Fitting a small helical binder to an archaeal helix-turn-helix protein

How does a small protein grip a surface where greasy side chains sit right beside charged and polar ones? It has to cover the leucines and valines without stranding a neighboring arginine or lysine away from water. That is the problem posed by our target, a transcriptional regulator with a helix-turn-helix domain from Natranaeroarchaeum.

Here is the target sequence: MSQVGHHAPLPEGITSPRAKLVYLHIAVSGGASVQELEQTLRMSKLALFGVLDSLESAGFISQVDHRYTCKT

And here is the starting binder, 78 residues long: SERVIRRFEEIIKDEPSLEVLRVAYRAYKGGLKGVDLFRLFLEAFRDVRKERLEENPGSEEDREIIEFIEEVLEELDQ

The two are predicted to dock like this:
């Protein structure tokens, strides 16, 4: 039995707690800017760019016009 | 668990440090994947605060938040 599952809202490859929060926030909001994530999650832009870069490089999110959305 | 949700709602509406939980709450209240999504948010938030507490063991705020979230998670399992 999968603990996270393929149909769960959280992909298995996202393991750090901060990355999980960033991804989940983007997923439920339908998209978010860095500024929105910084304010809501109380993370510095430096920390956020690291997480967002990792999520984007792994193919979990994409960016258009300064907004991040989850890849379908 | 209506009492747990009402208490949760009251606590998060006035706490700036809990802004992300309001996002999770709106998704839960809206019926989108319900309890599973809400639980995942709460678990991730708790884990971030645990990491912060490890870096600063004297943080009463992080300790209190962790205890609160664990209480909510326990009620969701009932």
């Amino acid at each position: 039995m999968s603990q996270v599952g393929h149909h769960a809202p959280l992909p298995e490859g996202i393991t750090s707690p901060r990355a999980k929060l960033v991804y989940l926030h983007i997923a439920v909001s339908g998209g978010a800017s860095v500024q929105e994530l910084e304010q809501t999650l109380r993370m510095s832009k430096l920390a956020l760019f690291g997480v967002l870069d990792s999520l984007e490089s792994a193919g979990f999110i994409s960016q258009v016009d300064h907004r991040y959305t989850c890849k379908t | 668990s209506e009492r747990v949700i009402r208490r949760f709602e009251e606590i998060i509406k006035d706490e700036p440090s809990l802004e992300v939980l309001r996002v999770a709450y709106r998704a839960y209240k809206g019926g989108l994947k319900g309890v599973d999504l809400f639980r995942l948010f709460l678990e991730a938030f708790r884990d971030v605060r645990k990491e912060r507490l490890e870096e600063n063991p004297g943080s009463e705020e992080d300790r209190e938040i962790i205890e609160f979230i664990e209480e909510v998670l326990e009620e969701l399992d009932q």

Nothing here is measured in a laboratory; every structure and every effect on binding is a computational prediction.

At the outset, the binder's third helix lies along the target's stretch from Pro17 to Val28, while its second helix reaches the target's His25, Thr40 and Leu41. Each variant is built on the best design so far, which we call the parent, and compared with it.

We begin with leucine in place of Tyr28, in the binder's second helix, which our model estimates to boost binding. Neither side chain makes steady contact with the target, and binder Glu19 actually loosens its hold on target Thr40, so the contacts do not explain the gain. This variant becomes the parent.

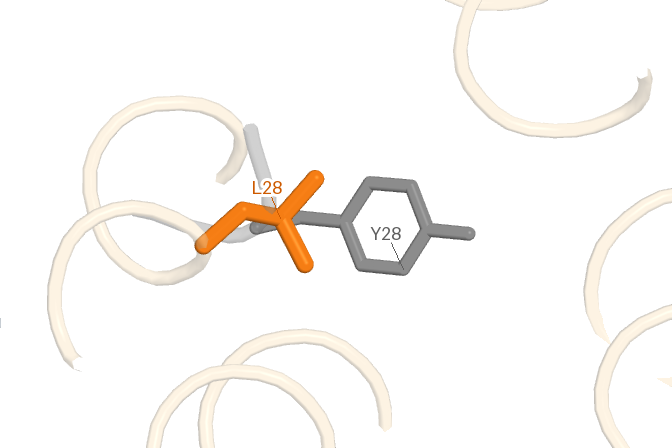
Leucine in place of binder Tyr28, with the old side chain gray and the new one orange; target residues, blue in these close-ups, are too distant to appear here. Throughout, dashed lines are the polar contacts of just the one model drawn; the text goes by what most predictions agree on, which may be fewer bonds.

What does lysine in place of Glu19, on the same helix, do to predicted binding? Essentially nothing. Both side chains only graze the target's Gln39 and Thr40, so reversing the charge seems to have little to disturb. The parent stays.

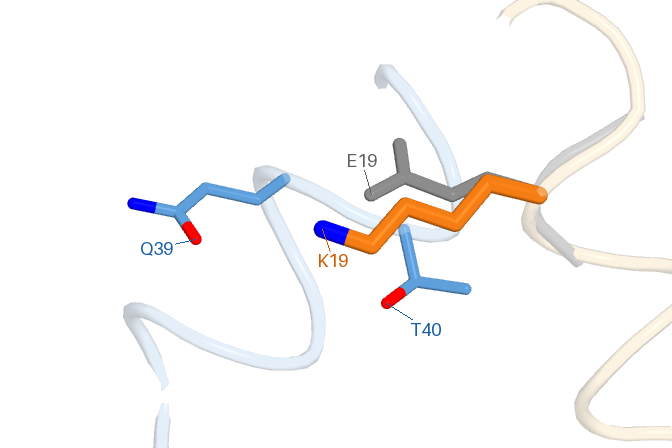
Lysine in place of binder Glu19, beside target Gln39 and Thr40.

Next comes serine in place of Gly34, in a binder loop, and in the computed comparison it underperforms the parent. Neither residue holds onto the target. Elsewhere, binder Pro16 gains a backbone hydrogen bond to target Arg42 and binder Glu19 returns to target Thr40, which leaves the decline unexplained. We keep the glycine.

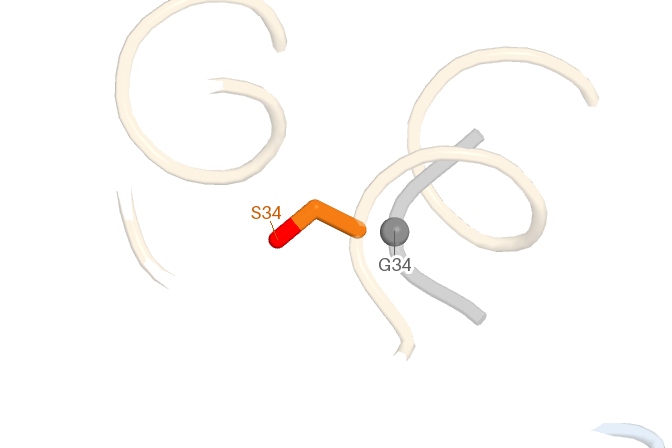
Serine in place of binder Gly34, with no target residue near enough to draw.

With asparagine in place of Phe41, in the binder's third helix, affinity is expected to fall sharply. The phenylalanine ring rests against the target's Leu21, Leu24, His25 and Val28, and without it the model finds no reliable way to seat the binder. A small polar amide is presumably poor cover for that largely hydrophobic patch.

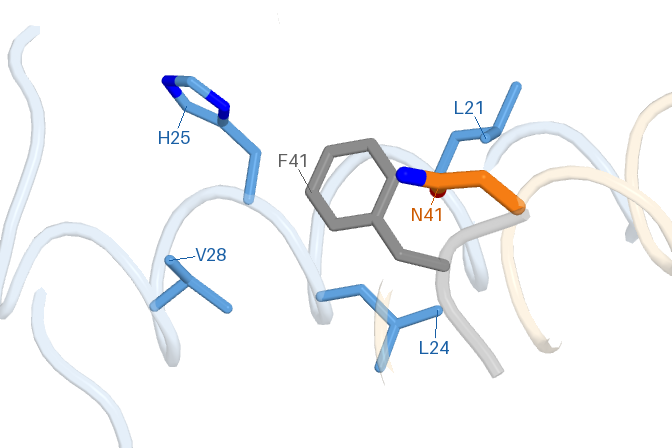
Asparagine in place of binder Phe41, with target Leu21, Leu24, His25 and Val28.

After we put aspartate in place of Glu51, farther along that helix, predicted binding is greatly reduced. Glutamate lies against target Pro17 and forms a salt bridge with target Arg18. Aspartate has the same charge but is one methylene shorter; it loses the bridge and only brushes the proline. Reach apparently matters.

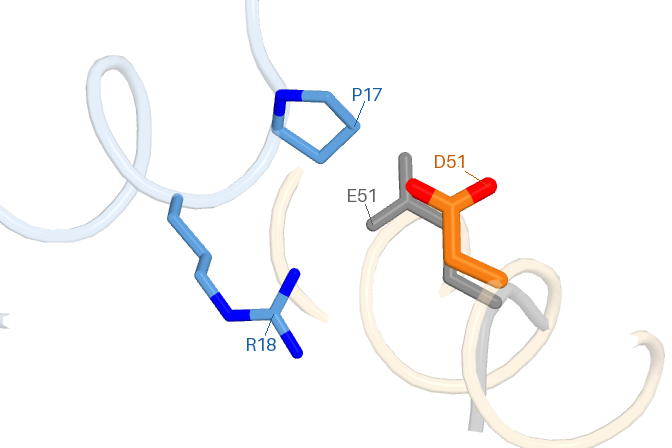
Aspartate in place of binder Glu51, near target Pro17 and Arg18.

When it comes to tryptophan in place of Glu51, modelled binding gets much worse. The ring touches both Pro17 and Arg18 on the target but cannot form a salt bridge. Taken with the aspartate, this suggests a position that needs negative charge delivered at the right distance. Glutamate stays.

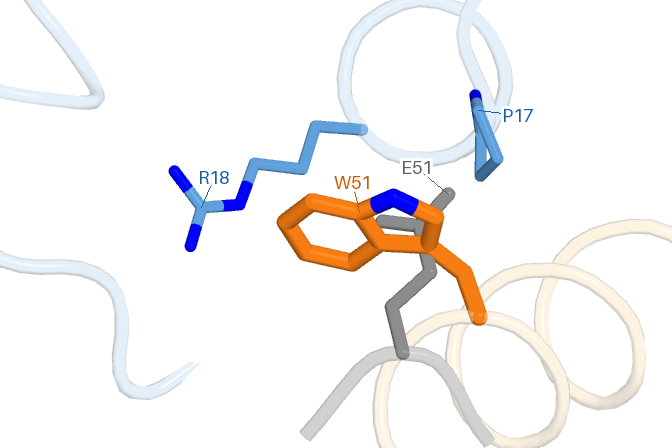
Tryptophan in place of binder Glu51, against target Pro17 and Arg18.

Now take proline in place of Val20, arginine in place of Lys50 and tyrosine in place of Leu53. Our model estimates that together they leave binding about unchanged. In the second helix, valine touches the target's Leu21, Thr40 and Leu41, whereas proline keeps only Leu41. Binder Phe41 also loses target Val28. The other two positions, in the third helix, have no lasting target contact before or after. The thinner interface carries no evident cost, though the edits could offset one another, and we retain the parent.

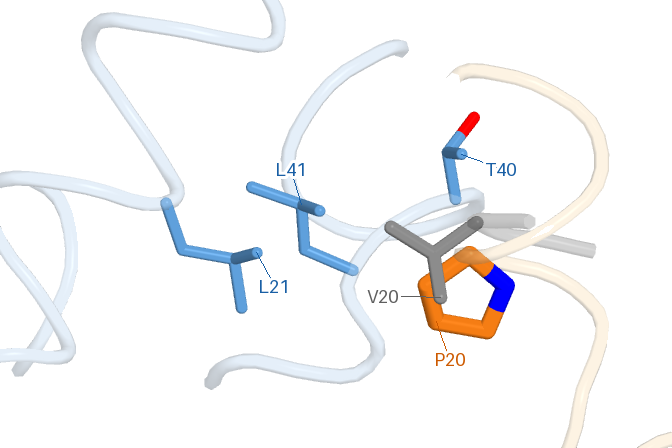
Proline in place of binder Val20, with target Leu21, Thr40 and Leu41.

The effect of histidine in place of Asp47, in the third helix, is a steep drop in predicted binding. Aspartate sits against target Pro17; with histidine, the binder has no dependable placement. The larger ring may crowd the proline, or the lost charge may matter near the target's basic residues, but we cannot tell which.

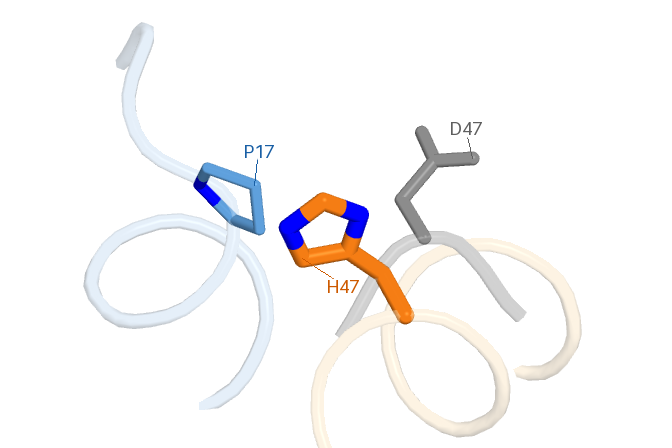
Histidine in place of binder Asp47, beside target Pro17.

A variant with glutamate in place of Ala44, a turn earlier, falls far behind the parent in the prediction. Alanine nestles against the target's Lys20 and Leu21. Glutamate still touches that lysine, without a salt bridge, and trades target Leu21 for Leu24. A new bridge from binder Glu61 to target Arg42 does not rescue it. A long, charged side chain probably fits badly where a methyl group lets the helices lie close.

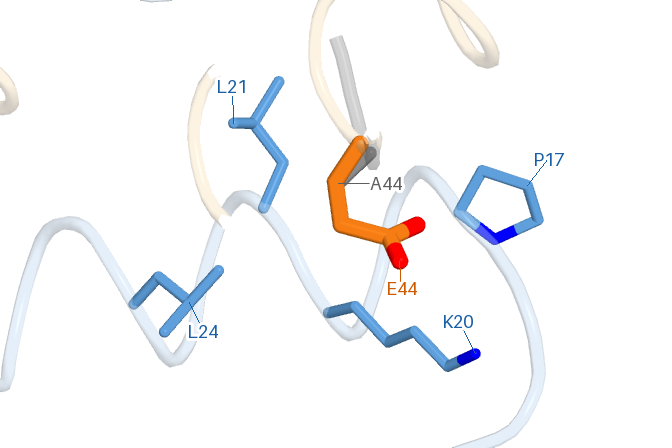
Glutamate in place of binder Ala44, among target Pro17, Lys20, Leu21 and Leu24.

Given asparagine in place of Val23, glutamine in place of Leu37 and valine in place of Leu40, affinity is expected to decrease greatly. In the parent, binder Val23 meets target His25, binder Leu37 meets target Pro9 and Val28, and binder Leu40 meets target Pro9, Leu10 and Leu24. The variant yields no trustworthy complex. Making two of these side chains polar and shortening the third plausibly strips away too much hydrophobic surface, though no single edit can be blamed.

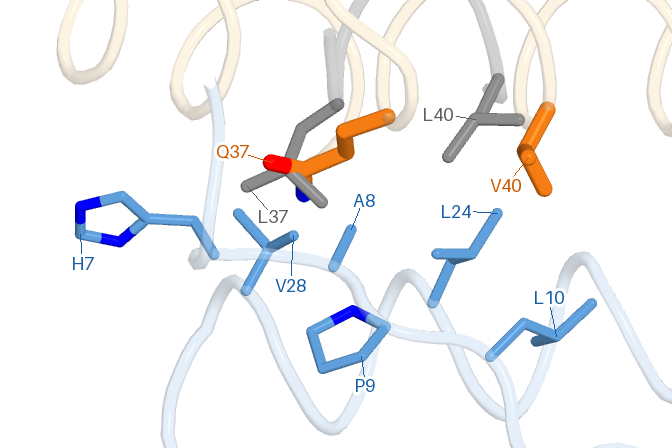
Valine in place of binder Leu40 and glutamine in place of binder Leu37, with target His7, Ala8, Pro9, Leu10, Leu24 and Val28.

Following lysine in place of Leu40 alone, computed binding is much reduced. Where leucine covers the target's Pro9, Leu10 and Leu24, lysine leaves the model unable to settle on an arrangement. The likely trouble is a charge pushed into a greasy patch. Leucine remains.

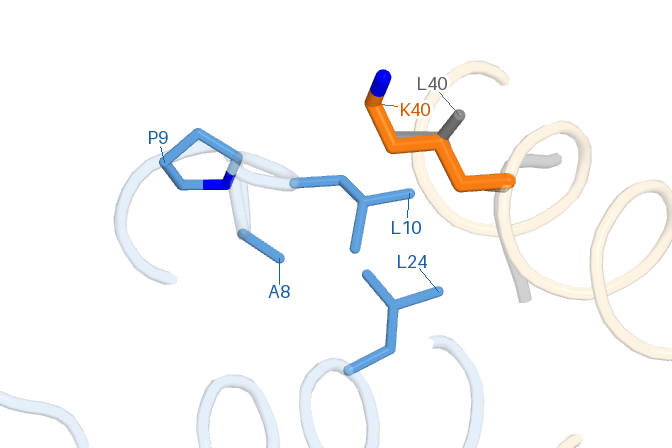
Lysine in place of binder Leu40, with target Ala8, Pro9, Leu10 and Leu24.

As for phenylalanine in place of Val23, serine in place of Gly34 and threonine in place of Leu37, predicted binding gets better. Valine touches only target His25, while the ring extends across the target's His25, Val28, Ser29 and Thr40. The serine now meets target His7, and the threonine keeps target Pro9 but gives up Val28.

Around them the interface shifts. Binder Val20 gains a backbone-to-backbone hydrogen bond with target Thr40, binder Glu19 settles against that threonine, and binder Lys33 reaches target Val28. Meanwhile binder Ala27 loses target Val28, and binder Phe41 loses target Leu21. The broad aromatic contact is a tempting explanation, especially since the serine alone was unfavorable, but the credit belongs to the set. All three edits pass into the new parent.

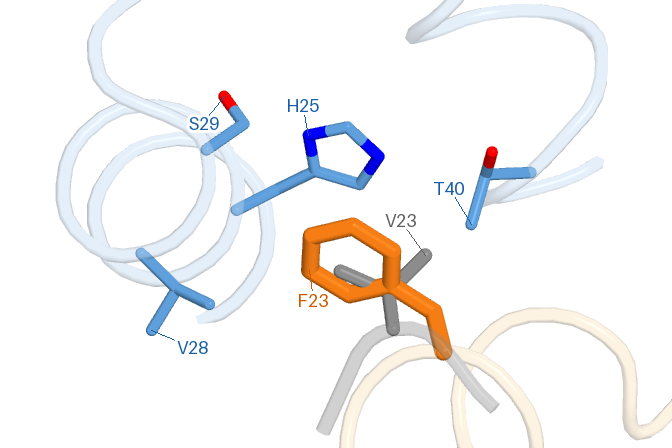
Phenylalanine in place of binder Val23, with target His25, Val28, Ser29 and Thr40.

Our model estimates that tryptophan in place of Ala27, in the second helix, greatly diminishes binding. Alanine hardly reaches target Val28, and tryptophan does lie against it. But binder Lys33 loses that valine, and the backbone bond between binder Val20 and target Thr40 disappears. The bulky ring may be wedging the partners out of register, and we keep the alanine.

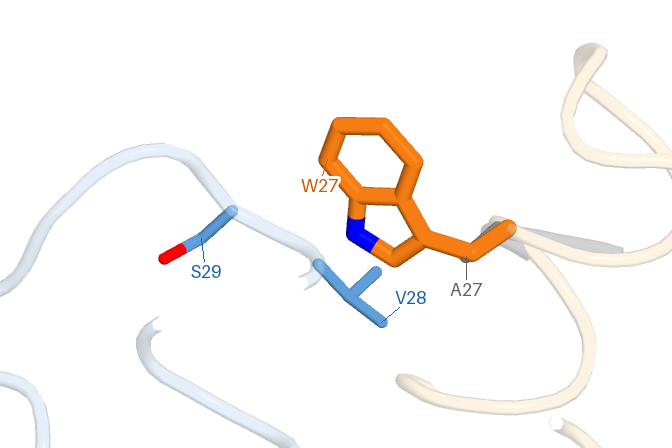
Tryptophan in place of binder Ala27, beside target Val28 and Ser29.

What asparagine in place of Lys33, in the binder's loop, does to predicted binding is improve it. Both residues touch target Val28, so the contacts offer no clear reason. Perhaps a short, neutral side chain is more comfortable there than a long, charged one. This variant takes over as parent.

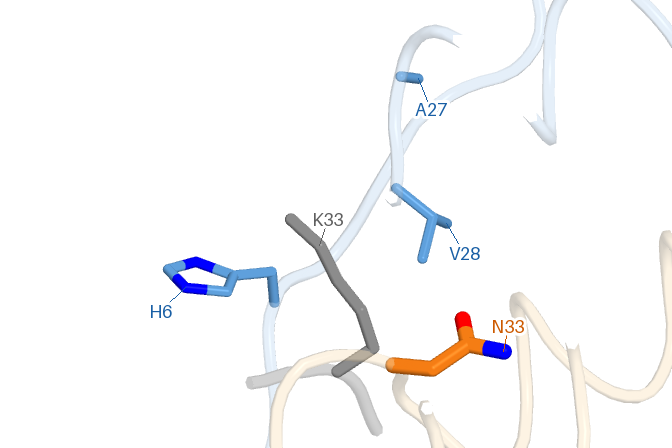
Asparagine in place of binder Lys33, near target His6, Ala27 and Val28.

We return to lysine in place of Glu19, and the computed comparison puts it far below this parent. Here glutamate rests on target Thr40 and forms a salt bridge with target Arg42, while lysine holds neither. The backbone bond from binder Val20 to target Thr40 goes too, as do the contacts of binder Phe23 and Asn33 with target Val28. Binder Ala27 and Phe41 regain target Val28 and Leu21, respectively, without making up the loss. The same edit was neutral earlier, probably because the glutamate then had no salt bridge to lose.

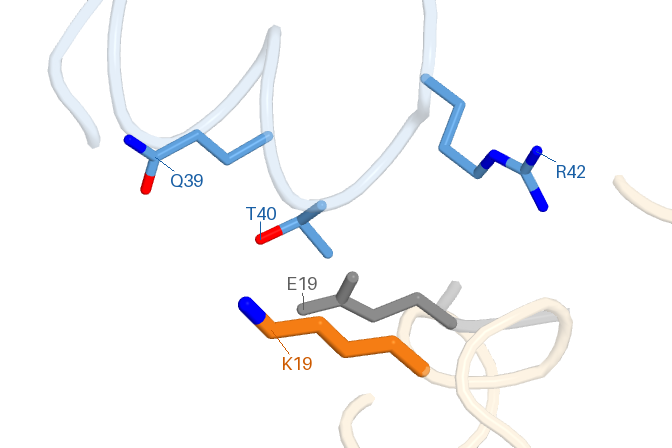
Lysine in place of binder Glu19, with target Gln39, Thr40 and Arg42.

With arginine in place of Ala44, valine in place of Asp47 and threonine in place of Val48, affinity is predicted to decrease steeply. These third-helix positions cover the target's Pro17, Arg18, Lys20 and Leu21 in the parent, and the variant has no convincing bound position. Arginine could bring unwelcome bulk and positive charge beside the target's lysine, but the three effects cannot be separated.

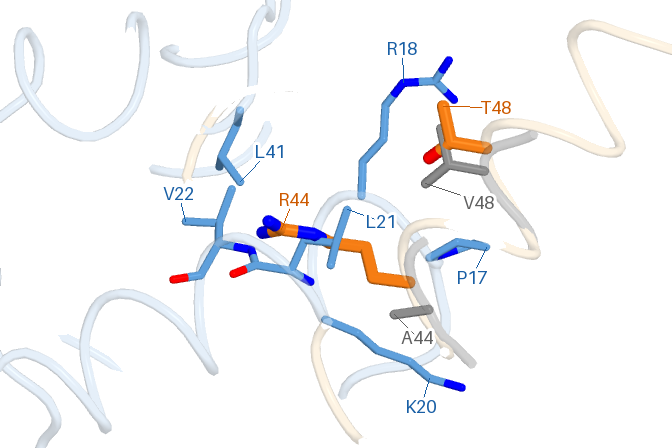
Arginine in place of binder Ala44 and threonine in place of binder Val48, laid onto the parent's pose with target Pro17, Arg18, Lys20, Leu21, Val22 and Leu41.

The best design overall is therefore the parent carrying Phe23, Leu28, Asn33, Ser34 and Thr37. It is predicted to bind far better than the starting design, and its interface is modelled with confidence.

Here is its sequence: SERVIRRFEEIIKDEPSLEVLRFAYRALKGGLNSVDTFRLFLEAFRDVRKERLEENPGSEEDREIIEFIEEVLEELDQ

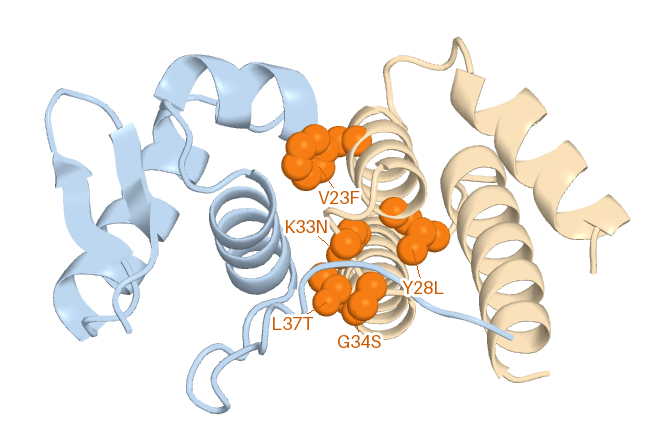
The whole final complex, with the target pale blue, the binder pale orange and the side chains that differ from the start shown as orange spheres.

So what does this target want? The predictions favor a hydrophobic center, with binder Leu40 on target Leu10 and Leu24, binder Phe41 on target Leu24, His25 and Val28, and a small Ala44 against target Lys20 and Leu21. Binder Phe45, Asp47 and Val48 continue the contact over target Leu21, Pro17 and Arg18. On the second helix, binder Val20 holds target Thr40 and Leu41, and Phe23, favored as part of a set, spreads across target His25 and its neighbors. In the binder's loop, asparagine is preferred to lysine at position 33.

At the edges, the predictions favor two glutamates, binder Glu51 paired with target Arg18 and binder Glu19 with target Arg42. They argue against polar or charged replacements at binder positions 40 and 41, large side chains at 27 and 44, histidine at 47, and any edit that breaks either salt bridge once it has formed.